# A nanobody against a DUF1858 protein, side chain by side chain

Our starting design is a 123-residue nanobody that sits against a helix and the N-terminal stretch of its target, a DUF1858 domain-containing protein from Phyllobacteriaceae.

The target: MKQRSSINPDMVVDEIMRKWPATVAVVLRHKMLCVGCPIGTFHTVTEACREHRVDEGDFLIELELTIRGER

The starting nanobody: EVQLVESGGGLVQPGGSLRLSCAASGFLIADVNQIGWVRRAPGKGEELVARLPLKSGITYYADSVKGRFTISADISKNTAYLQMNSLRVEDTAVYYCARYRYIPSEKEIEIIWGQGTLVTVSS

Predicted starting complex, target first:
Amino acid sequence: MKQRSSINPDMVVDEIMRKWPATVAVVLRHKMLCVGCPIGTFHTVTEACREHRVDEGDFLIELELTIRGER
Amino acid sequence: EVQLVESGGGLVQPGGSLRLSCAASGFLIADVNQIGWVRRAPGKGEELVARLPLKSGITYYADSVKGRFTISADISKNTAYLQMNSLRVEDTAVYYCARYRYIPSEKEIEIIWGQGTLVTVSS
Repeated sequence: MKQRSSINPDMVVDEIMRKWPATVAVVLRHKMLCVGCPIGTFHTVTEACREHRVDEGDFLIELELTIRGER
Repeated sequence: EVQLVESGGGLVQPGGSLRLSCAASGFLIADVNQIGWVRRAPGKGEELVARLPLKSGITYYADSVKGRFTISADISKNTAYLQMNSLRVEDTAVYYCARYRYIPSEKEIEIIWGQGTLVTVSS
């Protein structure tokens, strides 16, 4: 049975982190909050993944599992 | 129909080893984003054990199993595996295989689970 996702690629990364603080660790692991990149988190998931060369599908899955507490 | 069927569970003494298998049917595991193993111990919630992103191959392990468990996949057999070494009583749980897919046209994440296989680690 398919369960509806909490997030989608059009959401802003900063909004995701504010709503689900546990996702900050995911964003940090992909280096999207680096010192030299002060406004990258205002991108959508799609934009951030493109900018940082992260696979969008894998990133979305990692975020969703973190939100559900399944890691 | 889409199915994941786990096998290989059983009773084993502490320090022993087991290899779990997850046979996929109705889809190719090469076509999904990730395969994973999740476990549920009595009286506890679900715990992610291991996850394998098929594009990168860079696996994730729970701290509790790191160094003892290895996730792998054999595309030609459409099967995923969990090699479990140095088993402890705390590893006792029902182990579920999961597939993870991002569906771009629907902008949704799909997770499908198998029915589970019981692993009991006991003296």

Everything said here about structure and binding comes from computation, and none of it has been measured. Residues are numbered sequentially along each chain, without an antibody numbering scheme.

On the target's helix, I61 is surrounded by the binder's N33 and Q34 from CDR1 and Y100 and I109 from CDR3. Nearby, binder Y102 lies against target P9, G57 and L60, and binder Q34 hydrogen-bonds to target D58. The binder's K55, E106, K107 and E108 form salt bridges with the target's D55, K2, D10 and R4, respectively.

Each design is built on, and compared with, the best one so far, which we'll call the baseline.

## The helix and the residues facing it

We begin with Y102E, and predicted affinity is severely compromised. The tyrosine ring covered target P9, G57 and L60, whereas the glutamate variant cannot be placed reliably on the target. A charge is probably a poor substitute for a ring on that largely nonpolar patch.

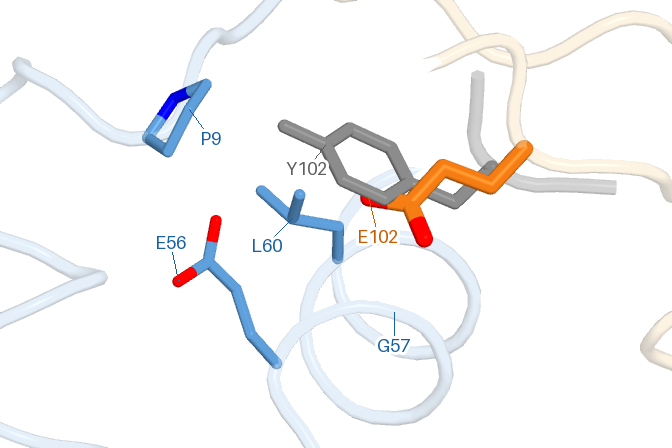
Y102E beside target P9, E56, G57 and L60, with the old side chain gray, the new one orange and target residues blue. Here and below, any dashes link polar atoms that lie close in one sampled model; a bond that most other predictions lack is treated as absent in the text.

N33H/Y102K likely makes a far looser binder than the baseline. Binder N33 rested on target I61, and Y102 on the patch we just saw, but now no dependable complex emerges. That patch may dislike either charge, although the histidine could share the blame.

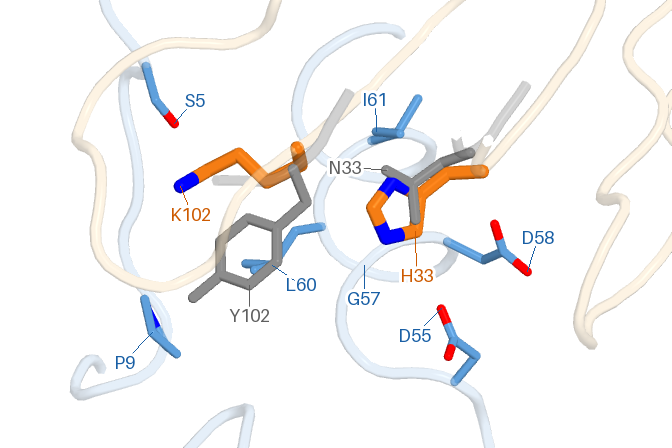
N33H/Y102K with target S5, P9, D55, G57, D58, L60 and I61.

Where I111T is made, predicted affinity climbs. This CDR3 isoleucine only grazed target M1, L65 and R68, while threonine hydrogen-bonds to R68. The gain plausibly comes from replacing an underused hydrophobic group with a hydroxyl that has a partner. Elsewhere, binder L48 moves from target R71 to L65, binder R51 meets target E62, and the salt bridge to target K2 is lost. This becomes our baseline.

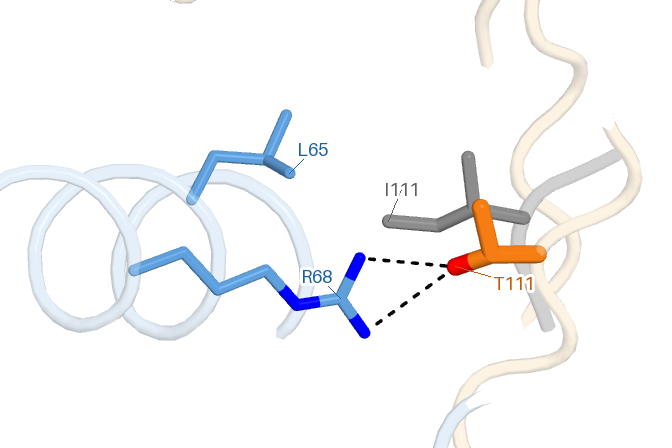
I111T with target L65 and R68.

With Y102I/I109Y applied, binding is presumably much reduced. Binder I102 touches target L60 and I61, but gives up the tyrosine's contacts with P9 and G57 and its baseline hydrogen bond to E56. The bulky binder Y109 leaves target L60 and I61 and reaches L65 and R68. The pose shifts, and binder Q34 loses its bond to target D58. Either mutation could be responsible.

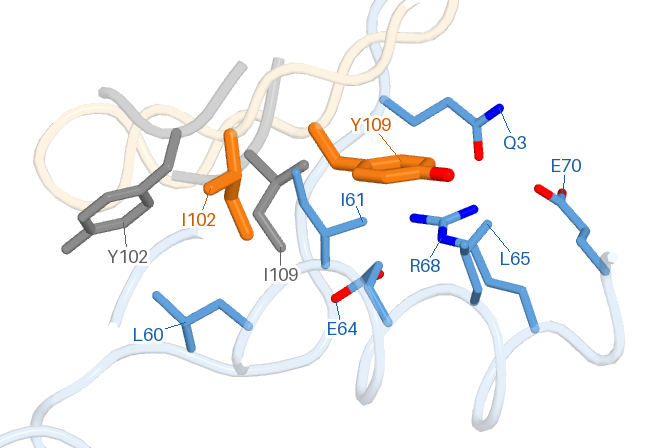
Y102I/I109Y with target Q3, L60, I61, E64, L65, R68 and E70.

Now, when it comes to N33P, modelled binding gets worse. Asparagine lay against target I61, while proline merely brushes D58. The binder shifts, losing salt bridges to target D55 and D10 while regaining one to K2. Proline's constrained backbone may contribute, along with the missing I61 contact.

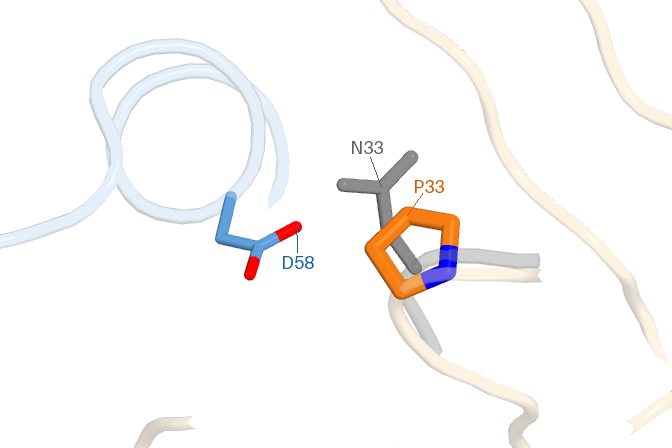
N33P near target D58, with the old binder laid onto the new pose.

## CDR3 between strand and helix, and nearby CDR2

For E108T/I109V, binding is expected to increase over the baseline. Binder T108 keeps the hydrogen bonds that glutamate made to target S5 in the baseline. Binder V109 still touches target L60 and I61, lets go of E64, and adds a backbone-to-backbone hydrogen bond with S5. Binder T111 now pairs its backbone with target Q3.

Threonine and valine are both small, beta-branched residues that favor extended chains, so they may help CDR3 lie along the target's strand. We can't divide the credit, and both join I111T in the baseline.

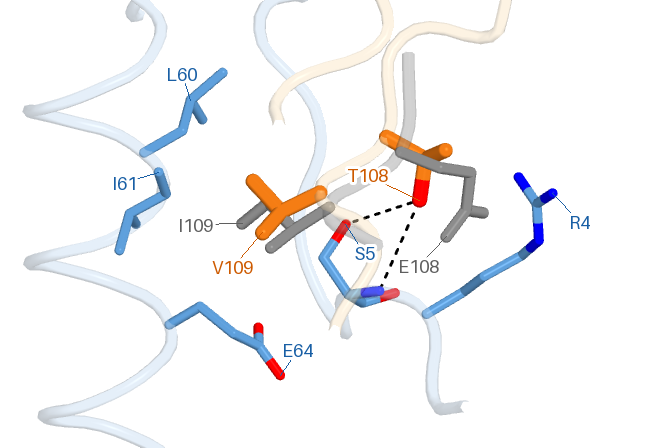
E108T/I109V with target R4, S5, L60, I61 and E64.

Predicted affinity for Y100Q/Y102V is badly compromised. Binder Y100 covered target I61 and L65, and binder Y102 covered target E56, G57 and L60. With both rings gone, no convincing pose is found. Glutamine and valine probably offer the helix too little surface.

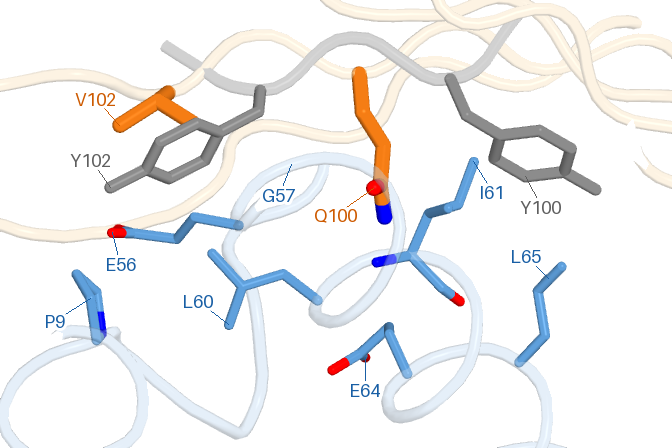
Y100Q/Y102V with target P9, E56, G57, L60, I61, E64 and L65.

L54M likely makes the binder neither tighter nor looser. Neither leucine nor methionine keeps a consistent contact with the target from this CDR2 position, so the baseline retains its leucine.

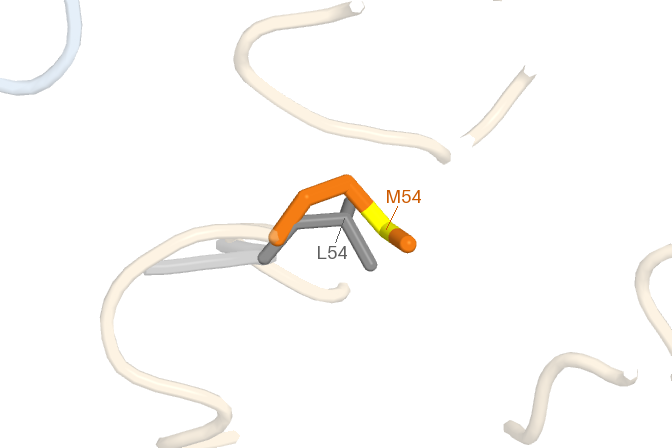
L54M, with no target residue close enough to draw.

Where Y100W/T108E is made, computed affinity falls steeply. Tryptophan touches target I61 and L65, as tyrosine did. Glutamate trades threonine's hydrogen bonds to target S5 for a salt bridge with R4, and binder V109 loses its backbone pairing with target S5. Binder L48 also comes off target L65. The cost may lie in the loosened pairing, the larger ring, or both.

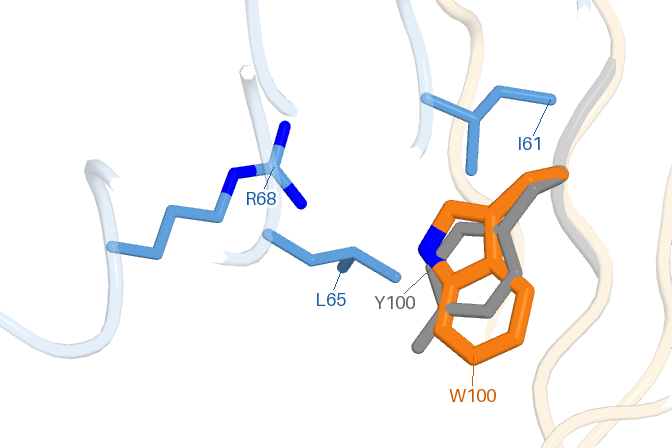
Y100W with target I61, L65 and R68.

With Y100G/T111L applied, we expect greatly reduced binding. Glycine has no side chain to cover target I61 and L65. Leucine keeps the backbone bond to target Q3 and touches E64 and L65, but cannot supply threonine's hydrogen bond to R68. Binder T108 also loses its bonds to target S5. A new salt bridge from binder E46 to target R68 apparently cannot compensate.

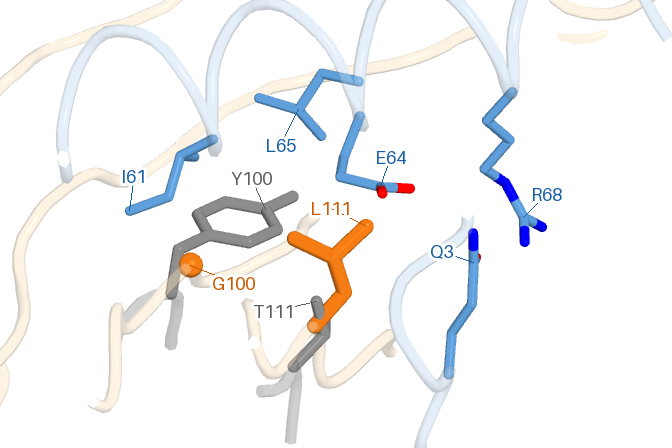
Y100G/T111L with target Q3, I61, E64, L65 and R68.

When it comes to V109E, predicted binding gets far worse. Valine paired with target S5 while tucking against L60 and I61, and with glutamate there is no trustworthy pose. Burying a carboxylate against those hydrophobic side chains would be costly, which is the likely explanation.

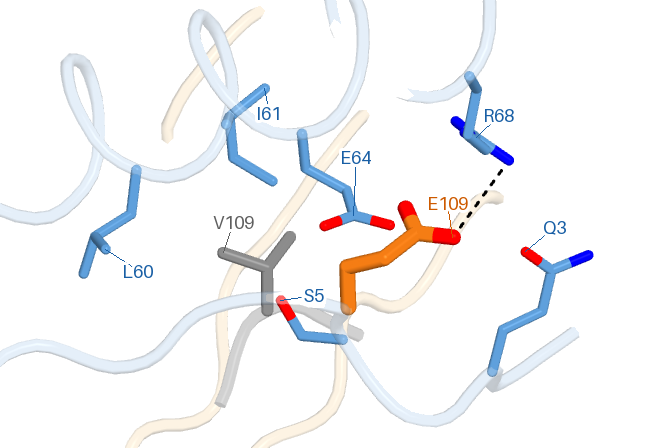
V109E with target Q3, S5, L60, I61, E64 and R68.

Once we consider P53L/V109I, binding is expected to decrease. In CDR2, leucine leans on target D58, which proline hardly reached. Isoleucine keeps target L60 and I61 and adds E64, but the backbone pairing with S5 disappears, as does binder T108's bond to that residue's backbone. This fits the idea that valine's smaller size suits the pairing, though P53L may also matter.

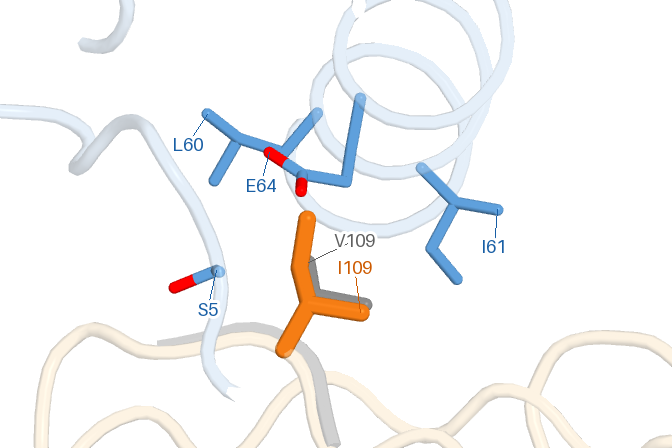
V109I with target S5, L60, I61 and E64.

## CDR1 at the helix

For N33I, predicted affinity is heavily compromised. Like proline, isoleucine loses target I61 and only skims D58. The pose shifts, and binder Y102 comes away from target E56 and G57. Two different replacements now suggest that the small, polar asparagine helps seat the binder on the helix.

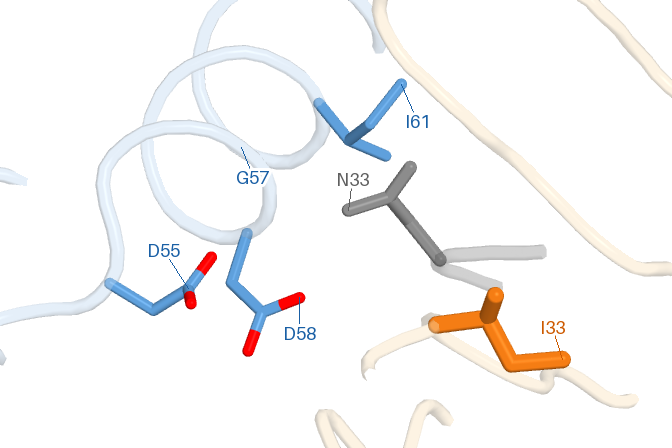
N33I with target D55, G57, D58 and I61.

## Along CDR3 and the target's termini

T111Q likely gives a looser binder. Glutamine is polar too, but it lacks the hydrogen bond to target R68, and its backbone pairs with target M1 instead of Q3. As the pose shifts, binder L48 moves from target L65 to R71, and binder Y102 loses its bond to target E56. Length and shape seem to matter here as well as polarity.

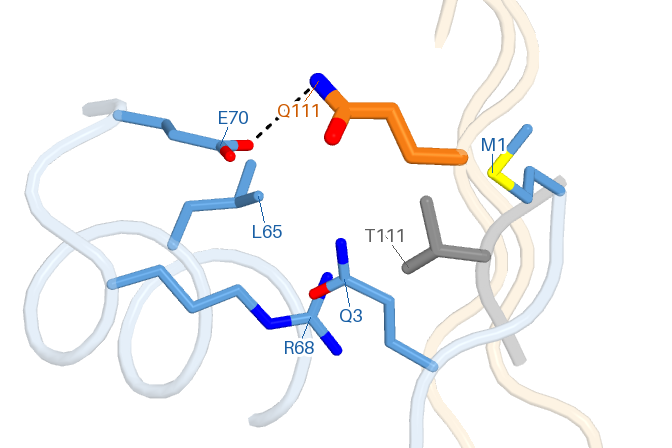
T111Q with target M1, Q3, L65, R68 and E70.

Where V109S/T111Y is made, modelled affinity drops sharply. Serine offers less nonpolar surface than valine did to target L60 and I61, and tyrosine puts a large ring where threonine bonded to target R68. Either could hurt, but there is no reliable complex to inspect.

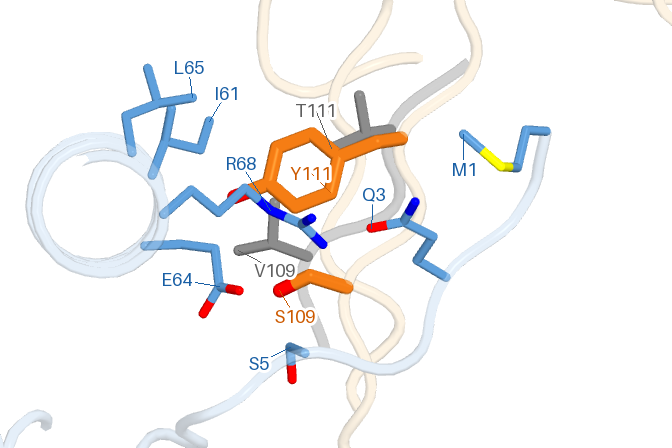
V109S/T111Y with target M1, Q3, S5, I61, E64, L65 and R68.

With T108E/T111I, which restores two starting residues, binding is presumably reduced. Glutamate again takes a salt bridge with target R4 in place of the S5 hydrogen bonds. Isoleucine loses the bond to target R68 and pairs with M1 instead of Q3. Binder V109 is still present, so valine alone seems insufficient to hold the baseline's arrangement.

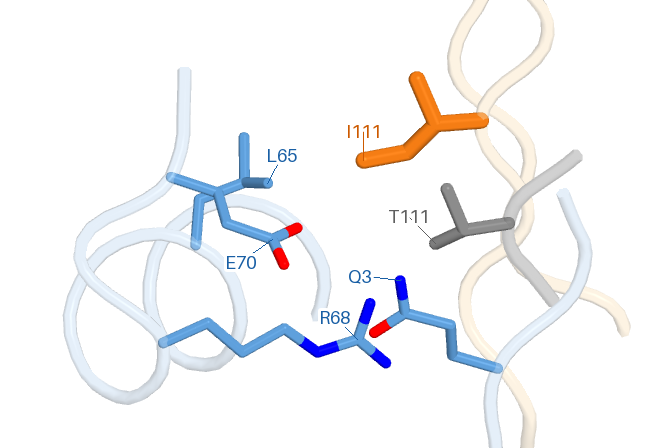
T111I with target Q3, L65, R68 and E70.

Now, when it comes to R101L, predicted binding gets better. Arginine scarcely reached target I61, and leucine has no persistent target contact. Binder R51 loses its packing against target E62, as does binder V109 against target S5, so the contacts don't explain the gain. Leucine might influence the loop's shape between binder Y100 and Y102, but that is conjecture. The mutation is carried forward.

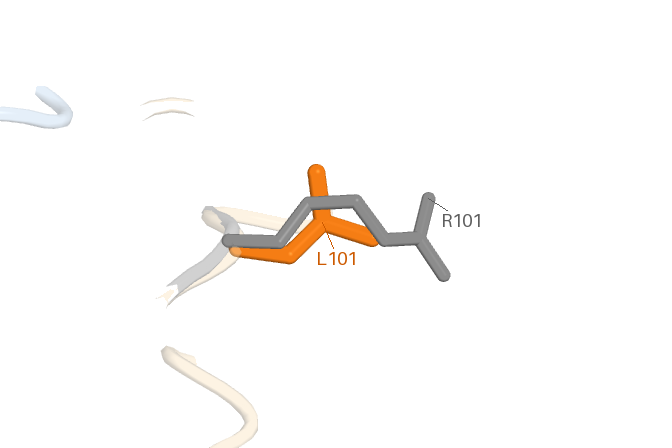
R101L, with no target residue near enough to be shown.

## The interface as a whole

The best design overall is R101L/E108T/I109V/T111, that is, the starting nanobody with the mutations R101L/E108T/I109V/I111T. It is predicted to bind far better than the start, and its interface is modelled with confidence.

Its sequence: EVQLVESGGGLVQPGGSLRLSCAASGFLIADVNQIGWVRRAPGKGEELVARLPLKSGITYYADSVKGRFTISADISKNTAYLQMNSLRVEDTAVYYCARYLYIPSEKTVETIWGQGTLVTVSS

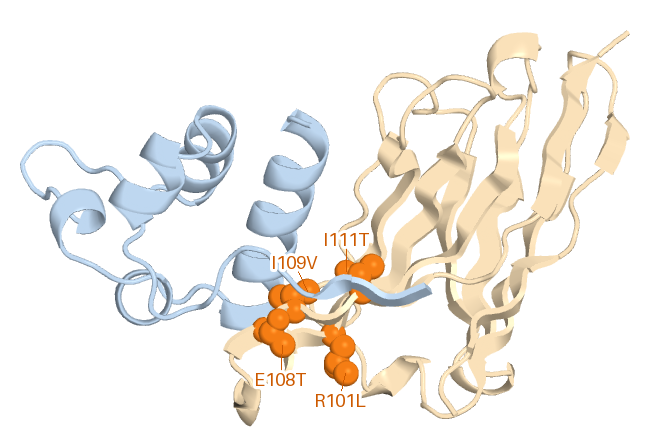
The whole final complex, with the target pale blue, the binder pale orange and side chains that differ from the start as orange spheres.

So what does this target want? First, the predictions favor a binder that runs along its N-terminal strand, with the backbones of binder V109, T111 and W113 pairing with target S5, Q3 and M1. Compact, beta-branched side chains do best here: threonine at 108 to bond with target S5, valine at 109 to meet target L60 and I61, and threonine at 111 to bond with target R68. The first two arrived together, whereas T111 helps on its own.

Second, they favor a well-covered helix. That means tyrosines at binder positions 100 and 102, asparagine at 33 against target I61, and glutamine at 34 bonded to target D58, though Y100 was never changed alone and Q34 was never changed at all. Salt bridges to target R4, D10 and D55 complete the interface. Leucine is preferred to arginine at binder position 101, for reasons that remain unclear.

As for what to avoid, the predictions go against glutamate at binder positions 102 and 109, proline or isoleucine at 33, and longer side chains at 111. They also give no support to trading the hydrogen bonds along the target's strand for an extra salt bridge or more bulk.